# Side-chain substitutions in a minibinder against a DUF304 protein

The target is a DUF304 domain-containing protein from Pseudomonadota.

Target sequence: MSDAPMDIGLPEKMSFTDHGTYIEFVRKWFGVKFVILTGFVFIWNGFLYSFYGEIAGDNAELFVYLFPLIHVGVGLGLTYYVIAGWLNRTYVFADKQRIEVQHRPIPWIGAKKIEARELKQLYVKEKVSRSNNSNSCSYEVRAVTNGGQNIKVLGGLEDEEQALFIEQEIEKYLKIENAPVRGEVG

Starting binder: SERAAFEVVLRELRSFADFLRRLRRRGGSGLSPETLDRLERIQRSIEAIADALERLYDRYERRRRRQ

Co-folded model of the target and the binder:
């Protein structure tokens, strides 16, 4: 339980419902990033389509057909990601027995179930990712188990308030003490 | 993040343009001169988009630093 004068209201792009017997968080994936990526996906797949169309009438060497398959793979992967970005929501459920994370409706990795009785505490961790000449921050909700394991419950959150809200509301519902943990945001 | 996405996009555009450029320069591809000319137009379009995106991103970065 936090006594600090912090904004613990409902974060943007997130909904919270207390059903009595369980609690539910829903987070939309969609944002400006996916608008930009949608435009790129059309352009990129268009170039690849044009490339293969232009060479289709020729008797080209095998490497001409095969080498760009890496780029085709990128196009397919990005298309799948963009579709997920427009449609997906992350669901976090917590009841007295478990915490469950799902990504729907487009299948995605990171679905998880964690036993509530194994939980010692939850905390929020900031991750700094370095890429070329830039840094980016994301936030994770993590769990420490009674056996000392440190489990990632949900990652990739760009909004610290979203991570703190999930952590605090689950701890409140499960009556878990919010103790400091090394690496915790706060 | 938006920056990481931008860097990936730029890298992929330039990688494919480089491949197309090598096809024309290297020879031995089995492609007709007409096809190579049309592929050069695609290559130039990709490079123009990559250059435009880089300029827009540089402008975006300058605005952020003034805040």

All structures and effects described here are computed predictions, and none has been confirmed by experiment.

## 1. F16→V/G30→L/I42→E

Binder F16, in helix 1, lies against target W44, L48, F51, P68 and H71. Binder G30, in the loop, skims target residues 58–61, and I42, in helix 2, meets target F47 and S50.

By the model, this variant is far less likely to bind. It yields no reliable arrangement of the complex, so its contacts are unknown. Losing a large ring and putting a charge beside target F47 could both hurt, but the effects cannot be separated.

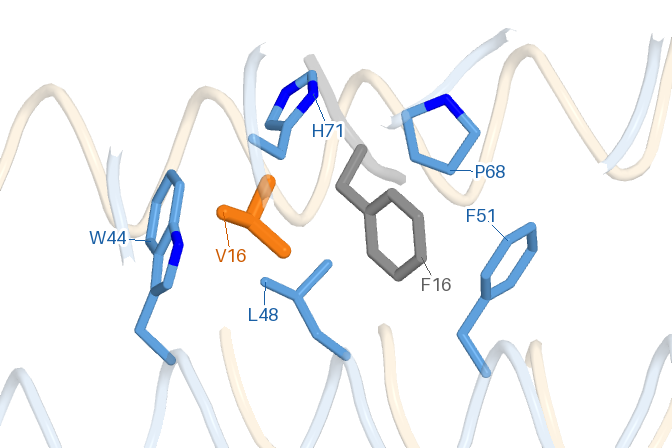
Binder F16→V near target W44, L48, F51, P68 and H71, with the old side chain gray, the new one orange and target residues blue. Each close-up shows one of several predicted models, with close polar atoms joined by dashes; the text follows the consensus of the predictions, so the two can differ.

## 2. F16→I

This substitution changes only the binder ring that spans target W44, L48, F51, P68 and H71.

Predicted affinity is much lower. I16 reaches just W44 and F47, and binder F19 and L23 lose target P68 and V64, respectively. Hydrophobicity alone seems insufficient: a shorter, branched side chain probably cannot fill the space between these target helices as a flat ring does.

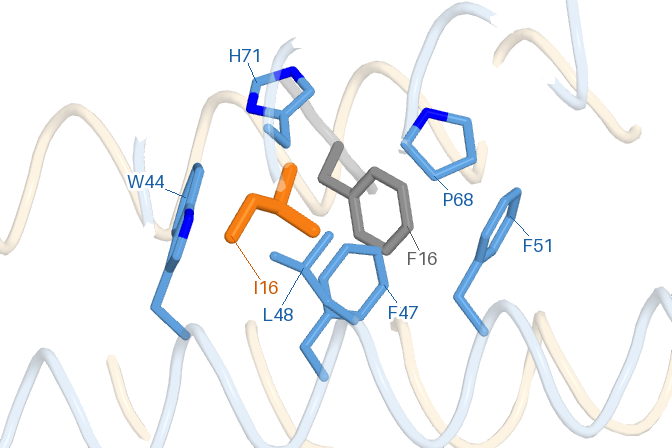
Binder F16→I with target W44, F47, L48, F51, P68 and H71.

## 3. R3→T/F16→S/S32→K

Binder R3 touches target S134, F16 occupies its largely aromatic pocket, and loop residue S32 hydrogen-bonds to target D58.

The modelled interface deteriorates sharply. T3 only grazes target S136, S16 retains W44 alone, and K32 keeps just the backbone hydrogen bond while leaning on D58. Given variant 2, the missing ring is the likeliest cause, though the other substitutions may contribute.

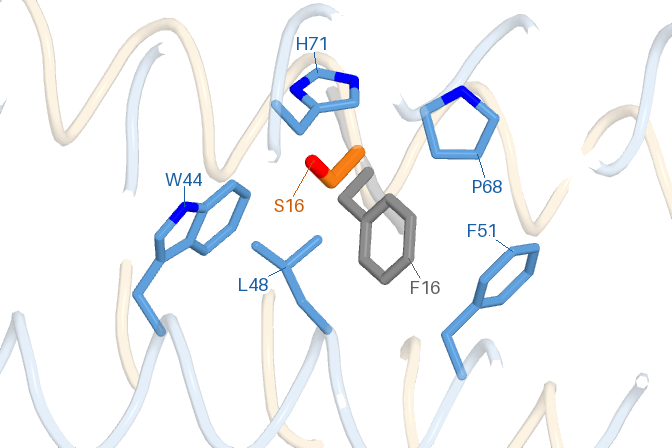
Binder F16→S with target W44, L48, F51, P68 and H71.

## 4. S29→T

Binder S29, in the loop, forms a backbone-to-backbone hydrogen bond with target E61.

Predicted affinity is essentially unchanged, and the starting binder remains the best design so far. T29 keeps the bond, as expected of an interaction that does not use the side chain.

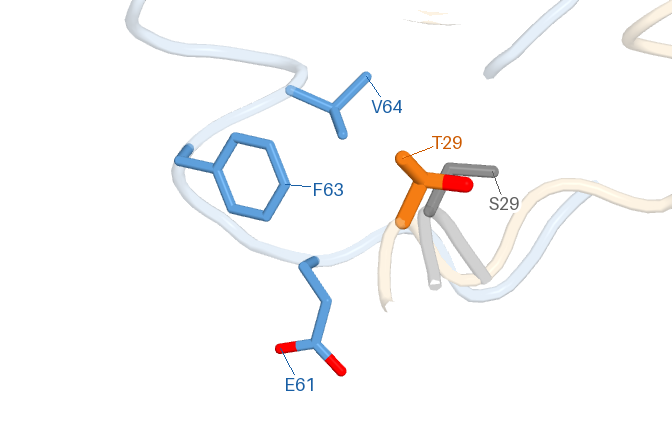
Binder S29→T with target E61, F63 and V64.

## 5. V8→F

Binder V8, in helix 1, has no consistent contact with the target.

The modelled interface improves, making this the best design so far. F8 reaches target F40 and L78, probably covering a hydrophobic patch that valine is too short to use. The binder's N-terminus also engages, with S1 hydrogen-bonding to target E158 and E2 meeting V32 and I36. These gains appear to outweigh a few losses, including the hydrogen bond from binder E12 to target H71.

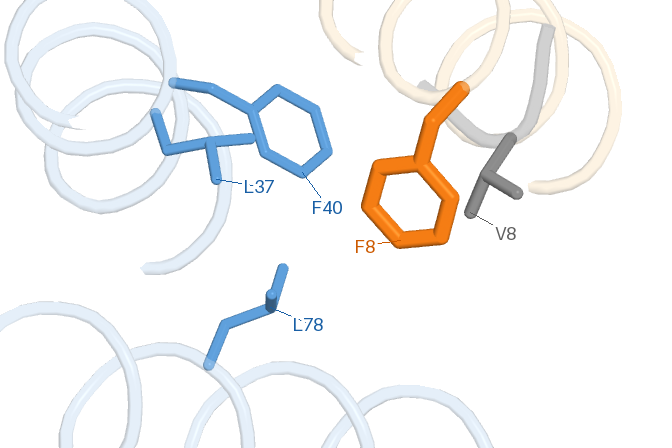
Binder V8→F with target L37, F40 and L78.

## 6. S29→T

With F8 in place, binder S29 still holds target E61 through its backbone.

The variant is about as likely to bind, by the model, and is not kept. T29 preserves the bond and touches target V64, a small addition with no evident benefit.

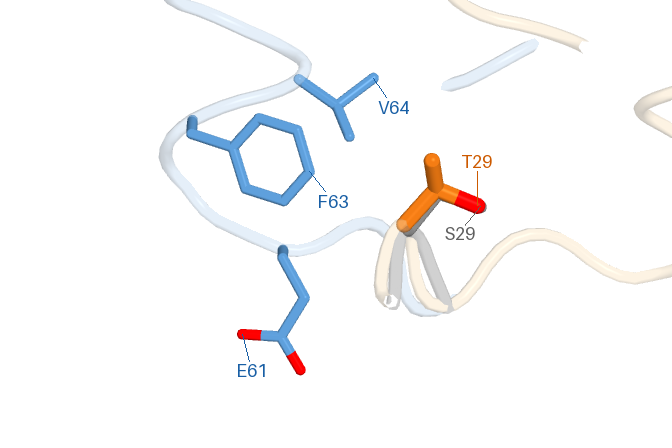
Binder S29→T beside target E61, F63 and V64.

## 7. E2→V/V9→I/R22→F

All three positions lie in binder helix 1. E2 rests against target V32 and I36, V9 meets F40, and R22 brushes F67.

Predicted affinity is higher, and all three substitutions join F8 in the best design so far. V2 adds target K33 to its contacts, I9 adds L37, and F22 makes only glancing contact with F63. Valine plausibly suits the nonpolar V32 and I36 better than a charged glutamate does, but this variant cannot show which substitution matters.

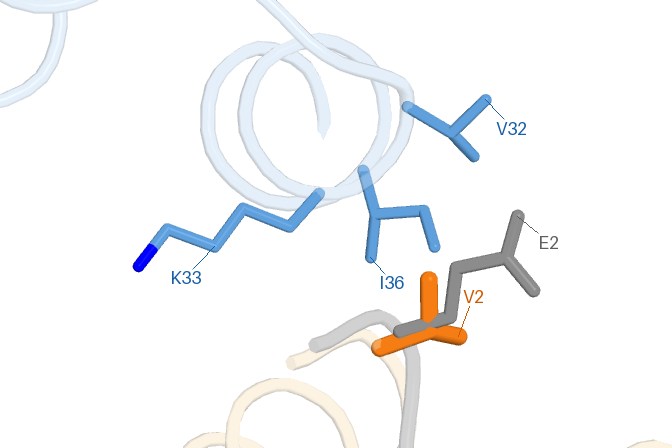
Binder E2→V with target V32, K33 and I36.

## 8. S29→T/R41→A/R62→E

Binder S29 bonds to the backbone of target E61, while R41 and R62, in helix 2, have no lasting target partners.

The modelled interface holds level, so nothing carries forward. T29 again touches target V64, and A41 and E62 stay clear of the target, which probably explains why their altered charges matter little.

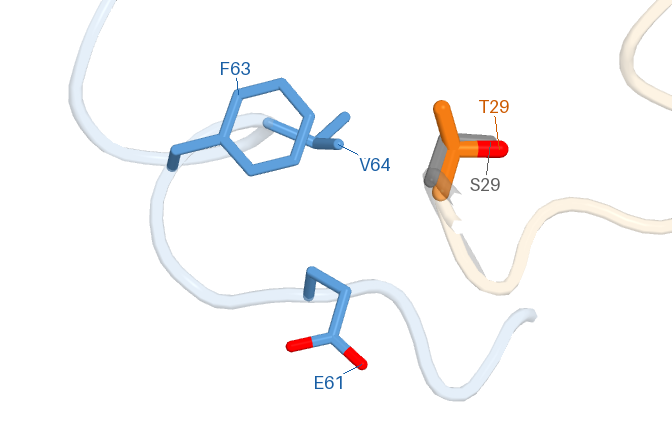
Binder S29→T near target E61, F63 and V64.

## 9. S29→T

The binder's loop serine, backbone-bonded to target E61, is now replaced alone in the design carrying V2, F8, I9 and F22.

Predicted affinity hardly moves, and serine stays. Threonine keeps the bond and reaches target V64, but its extra methyl group apparently adds too little to matter.

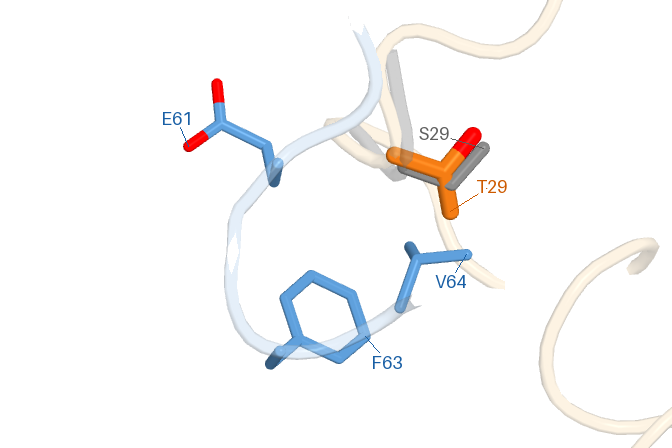
Binder S29→T alongside target E61, F63 and V64.

## 10. S45→A

Binder S45, in helix 2, sits against target F47.

By the model, binding is no more or less likely, and the substitution is dropped. A45 keeps the contact, suggesting that the serine hydroxyl contributes little beside this ring.

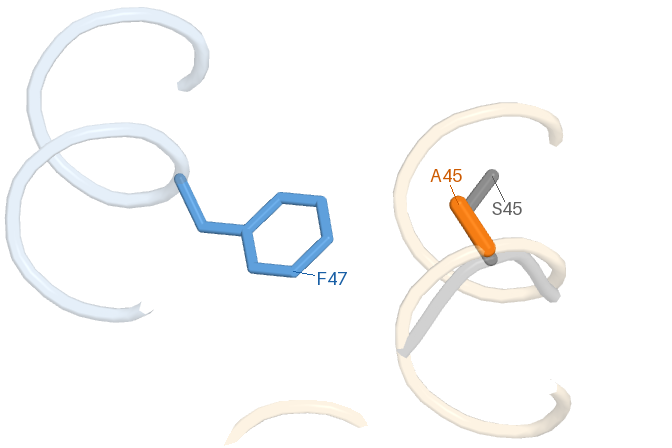
Binder S45→A with target F47.

## 11. I9→V

Binder I9 touches target L37 and F40, and this substitution restores the starting residue.

Predicted affinity is about the same, and I9 is retained. V9 keeps F40 but loses L37. The gain in variant 7 therefore probably owes more to V2, F22 or both than to I9.

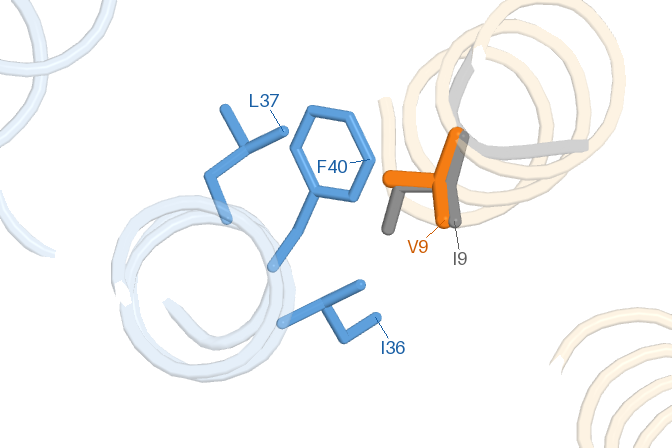
Binder I9→V with target I36, L37 and F40.

## 12. S15→A/L20→Q/I49→A

In binder helix 1, S15 grazes target H71 and L20 lies against F51. In helix 2, I49 meets target F47.

The modelled interface deteriorates, and the variant is discarded. Each new residue keeps its predecessor's partner, although binder I42 loses target F47 and L13 gains it. A polar glutamine against F51, or a smaller side chain over F47, may shield these rings less well, but neither substitution is tested alone.

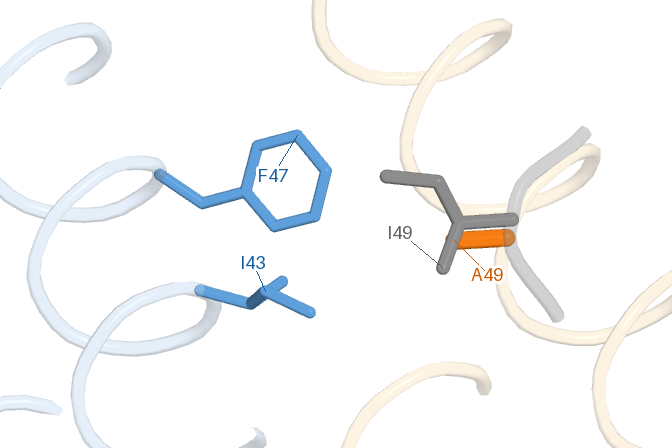
Binder I49→A with target I43 and F47.

## 13. I46→L

Binder I46 is another helix 2 residue bordering target F47.

Predicted affinity stays comparable, so isoleucine remains. L46 still meets F47, suggesting that either branching pattern works at this size.

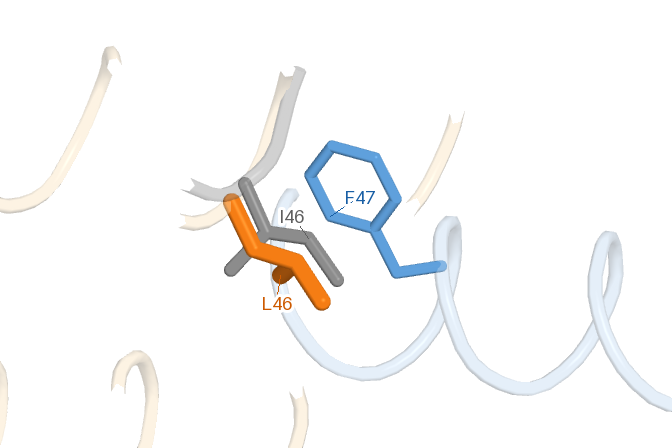
Binder I46→L with target F47.

## 14. S15→P/S29→A/I46→L

Binder S15 lightly touches target H71, S29 bonds to the backbone of E61, and I46 contacts F47.

This variant is less likely to bind, by the model, and is set aside. P15 has no regular target contact, A29 keeps the backbone bond and rests against E61 and F63, and L46 retains F47. Binder F16, however, loses its contact with target F47. Since I46→L is neutral alone, proline is the main suspect: it lacks a backbone NH and could distort helix 1 right beside F16.

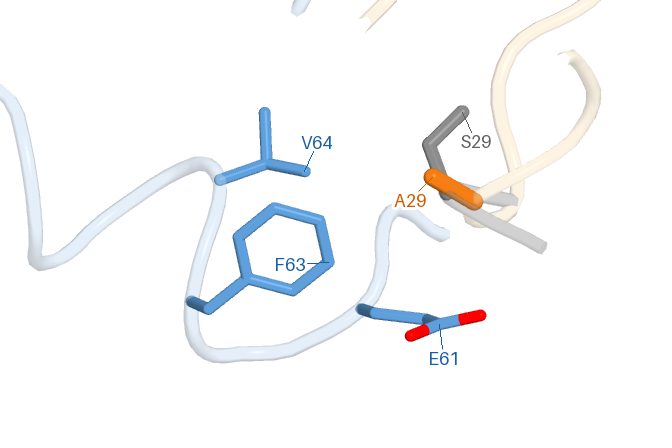
Binder S29→A with target E61, F63 and V64.

## 15. I9→R

Binder I9 lies against the hydrophobic target residues L37 and F40.

The modelled interface is neither better nor worse, and I9 stays. R9 keeps both partners and reaches target L78, while neighbouring binder residues rearrange their contacts. Arginine's long aliphatic stem may stand in for isoleucine, with its charged tip left exposed.

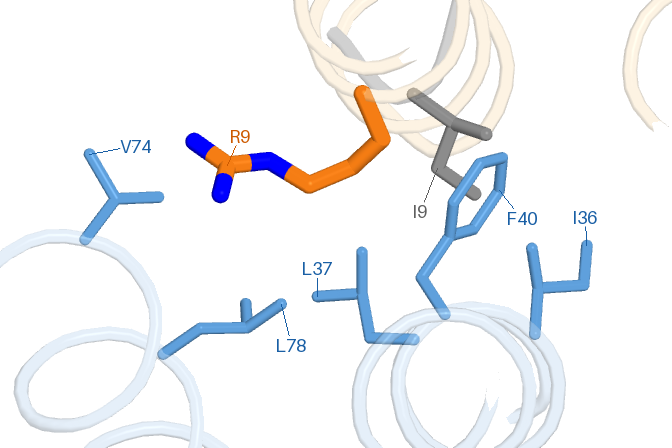
Binder I9→R with target I36, L37, F40, V74 and L78.

## 16. S29→T/S45→A/I49→V

Binder S29 bonds to target E61, while S45 and I49 flank target F47.

Predicted affinity shows no real change, and the variant is not adopted. T29 adds target V64, A45 keeps F47, and V49 touches both I43 and F47. Binder I42 loses F47 here too, so that loss is unlikely by itself to explain variant 12.

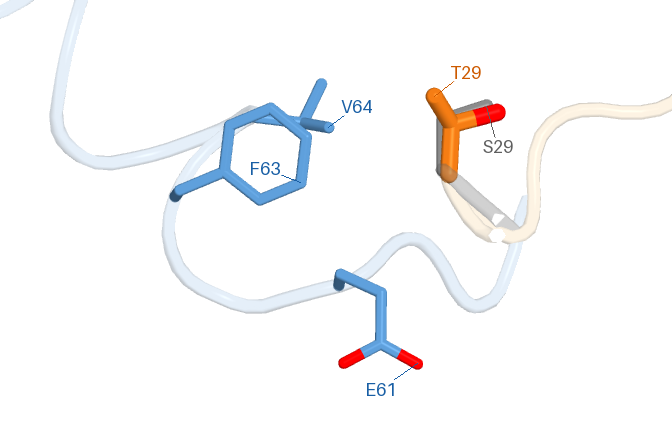
Binder S29→T next to target E61, F63 and V64.

## 17. V2→I/S32→H/L39→V

Binder V2 contacts target V32, K33 and I36, and S32 makes a backbone hydrogen bond to D58. Binder L39, in helix 2, meets target F51, E54 and I55.

The model finds binding about equally likely, leaving the best design so far unchanged. I2 retains only V32 and V39 only F51, while H32 keeps the backbone bond and leans on D58. Binder I42 gains target F51, which might compensate, but the contacts do not clearly explain the tolerance.

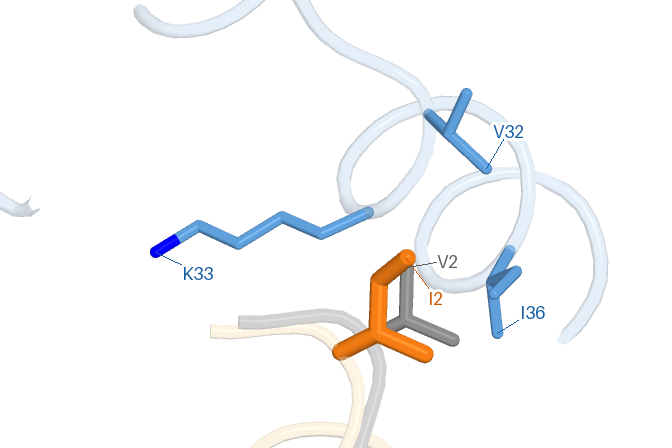
Binder V2→I with target V32, K33 and I36.

## 18. L31→I

Binder L31, in the loop, nestles among target I55, D58, A60 and V64.

Predicted affinity is similar, and leucine is kept. I31 retains only V64, so the other contacts may be individually modest.

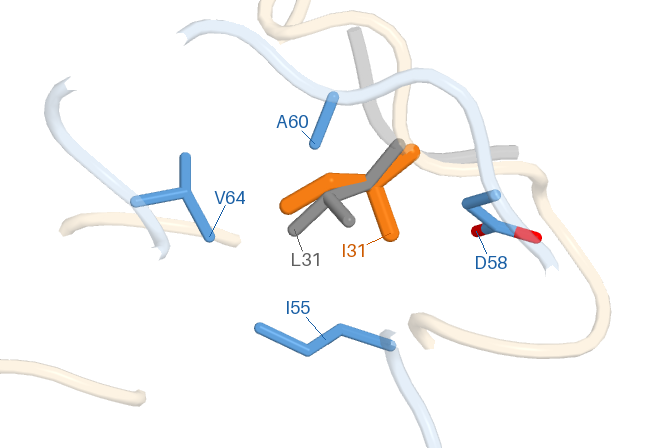
Binder L31→I with target I55, D58, A60 and V64.

## What the predictions favor

The best design overall is variant 7, which carries E2→V/V8→F/V9→I/R22→F and has higher predicted affinity than the starting binder.

Final binder: SVRAAFEFILRELRSFADFLRFLRRRGGSGLSPETLDRLERIQRSIEAIADALERLYDRYERRRRRQ

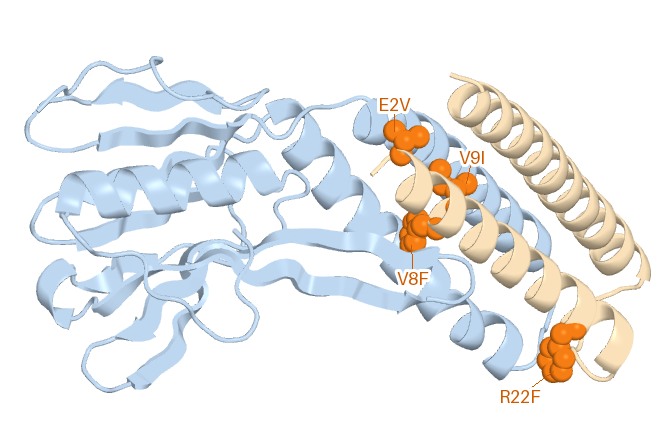
The final complex, with the target pale blue, the binder pale orange and side chains that differ from the start as orange spheres.

The predictions favor broad hydrophobic coverage of the target's helices. Binder position 16 is the clearest anchor, with phenylalanine set among target W44, F47, L48, F51 and H71; every variant lacking it fares far worse. Phenylalanine at binder position 8, reaching target F40 and L78, is the only gain traced to a single substitution. V2 and F22 are favored as part of a group, with their separate roles unresolved.

Around these, binder L13, F19, L20, L23 and L39 cover target F40, W44, F51 and their neighbours, while I42, I46 and I49 surround F47. Similar aliphatic residues are tolerated at binder positions 39, 46 and 49, and position 9 accepts valine, isoleucine or arginine. The binder's polar links include backbone bonds from positions 29 and 32 to target E61 and D58, which survive side-chain changes, and an untested salt bridge from R38 to target E54.

Above all, the predictions argue against shrinking binder F16. With less certainty, because these changes come only in combination, they also disfavor proline within helix 1, polar or charged residues at binder positions 20 and 42, and alanine at 49.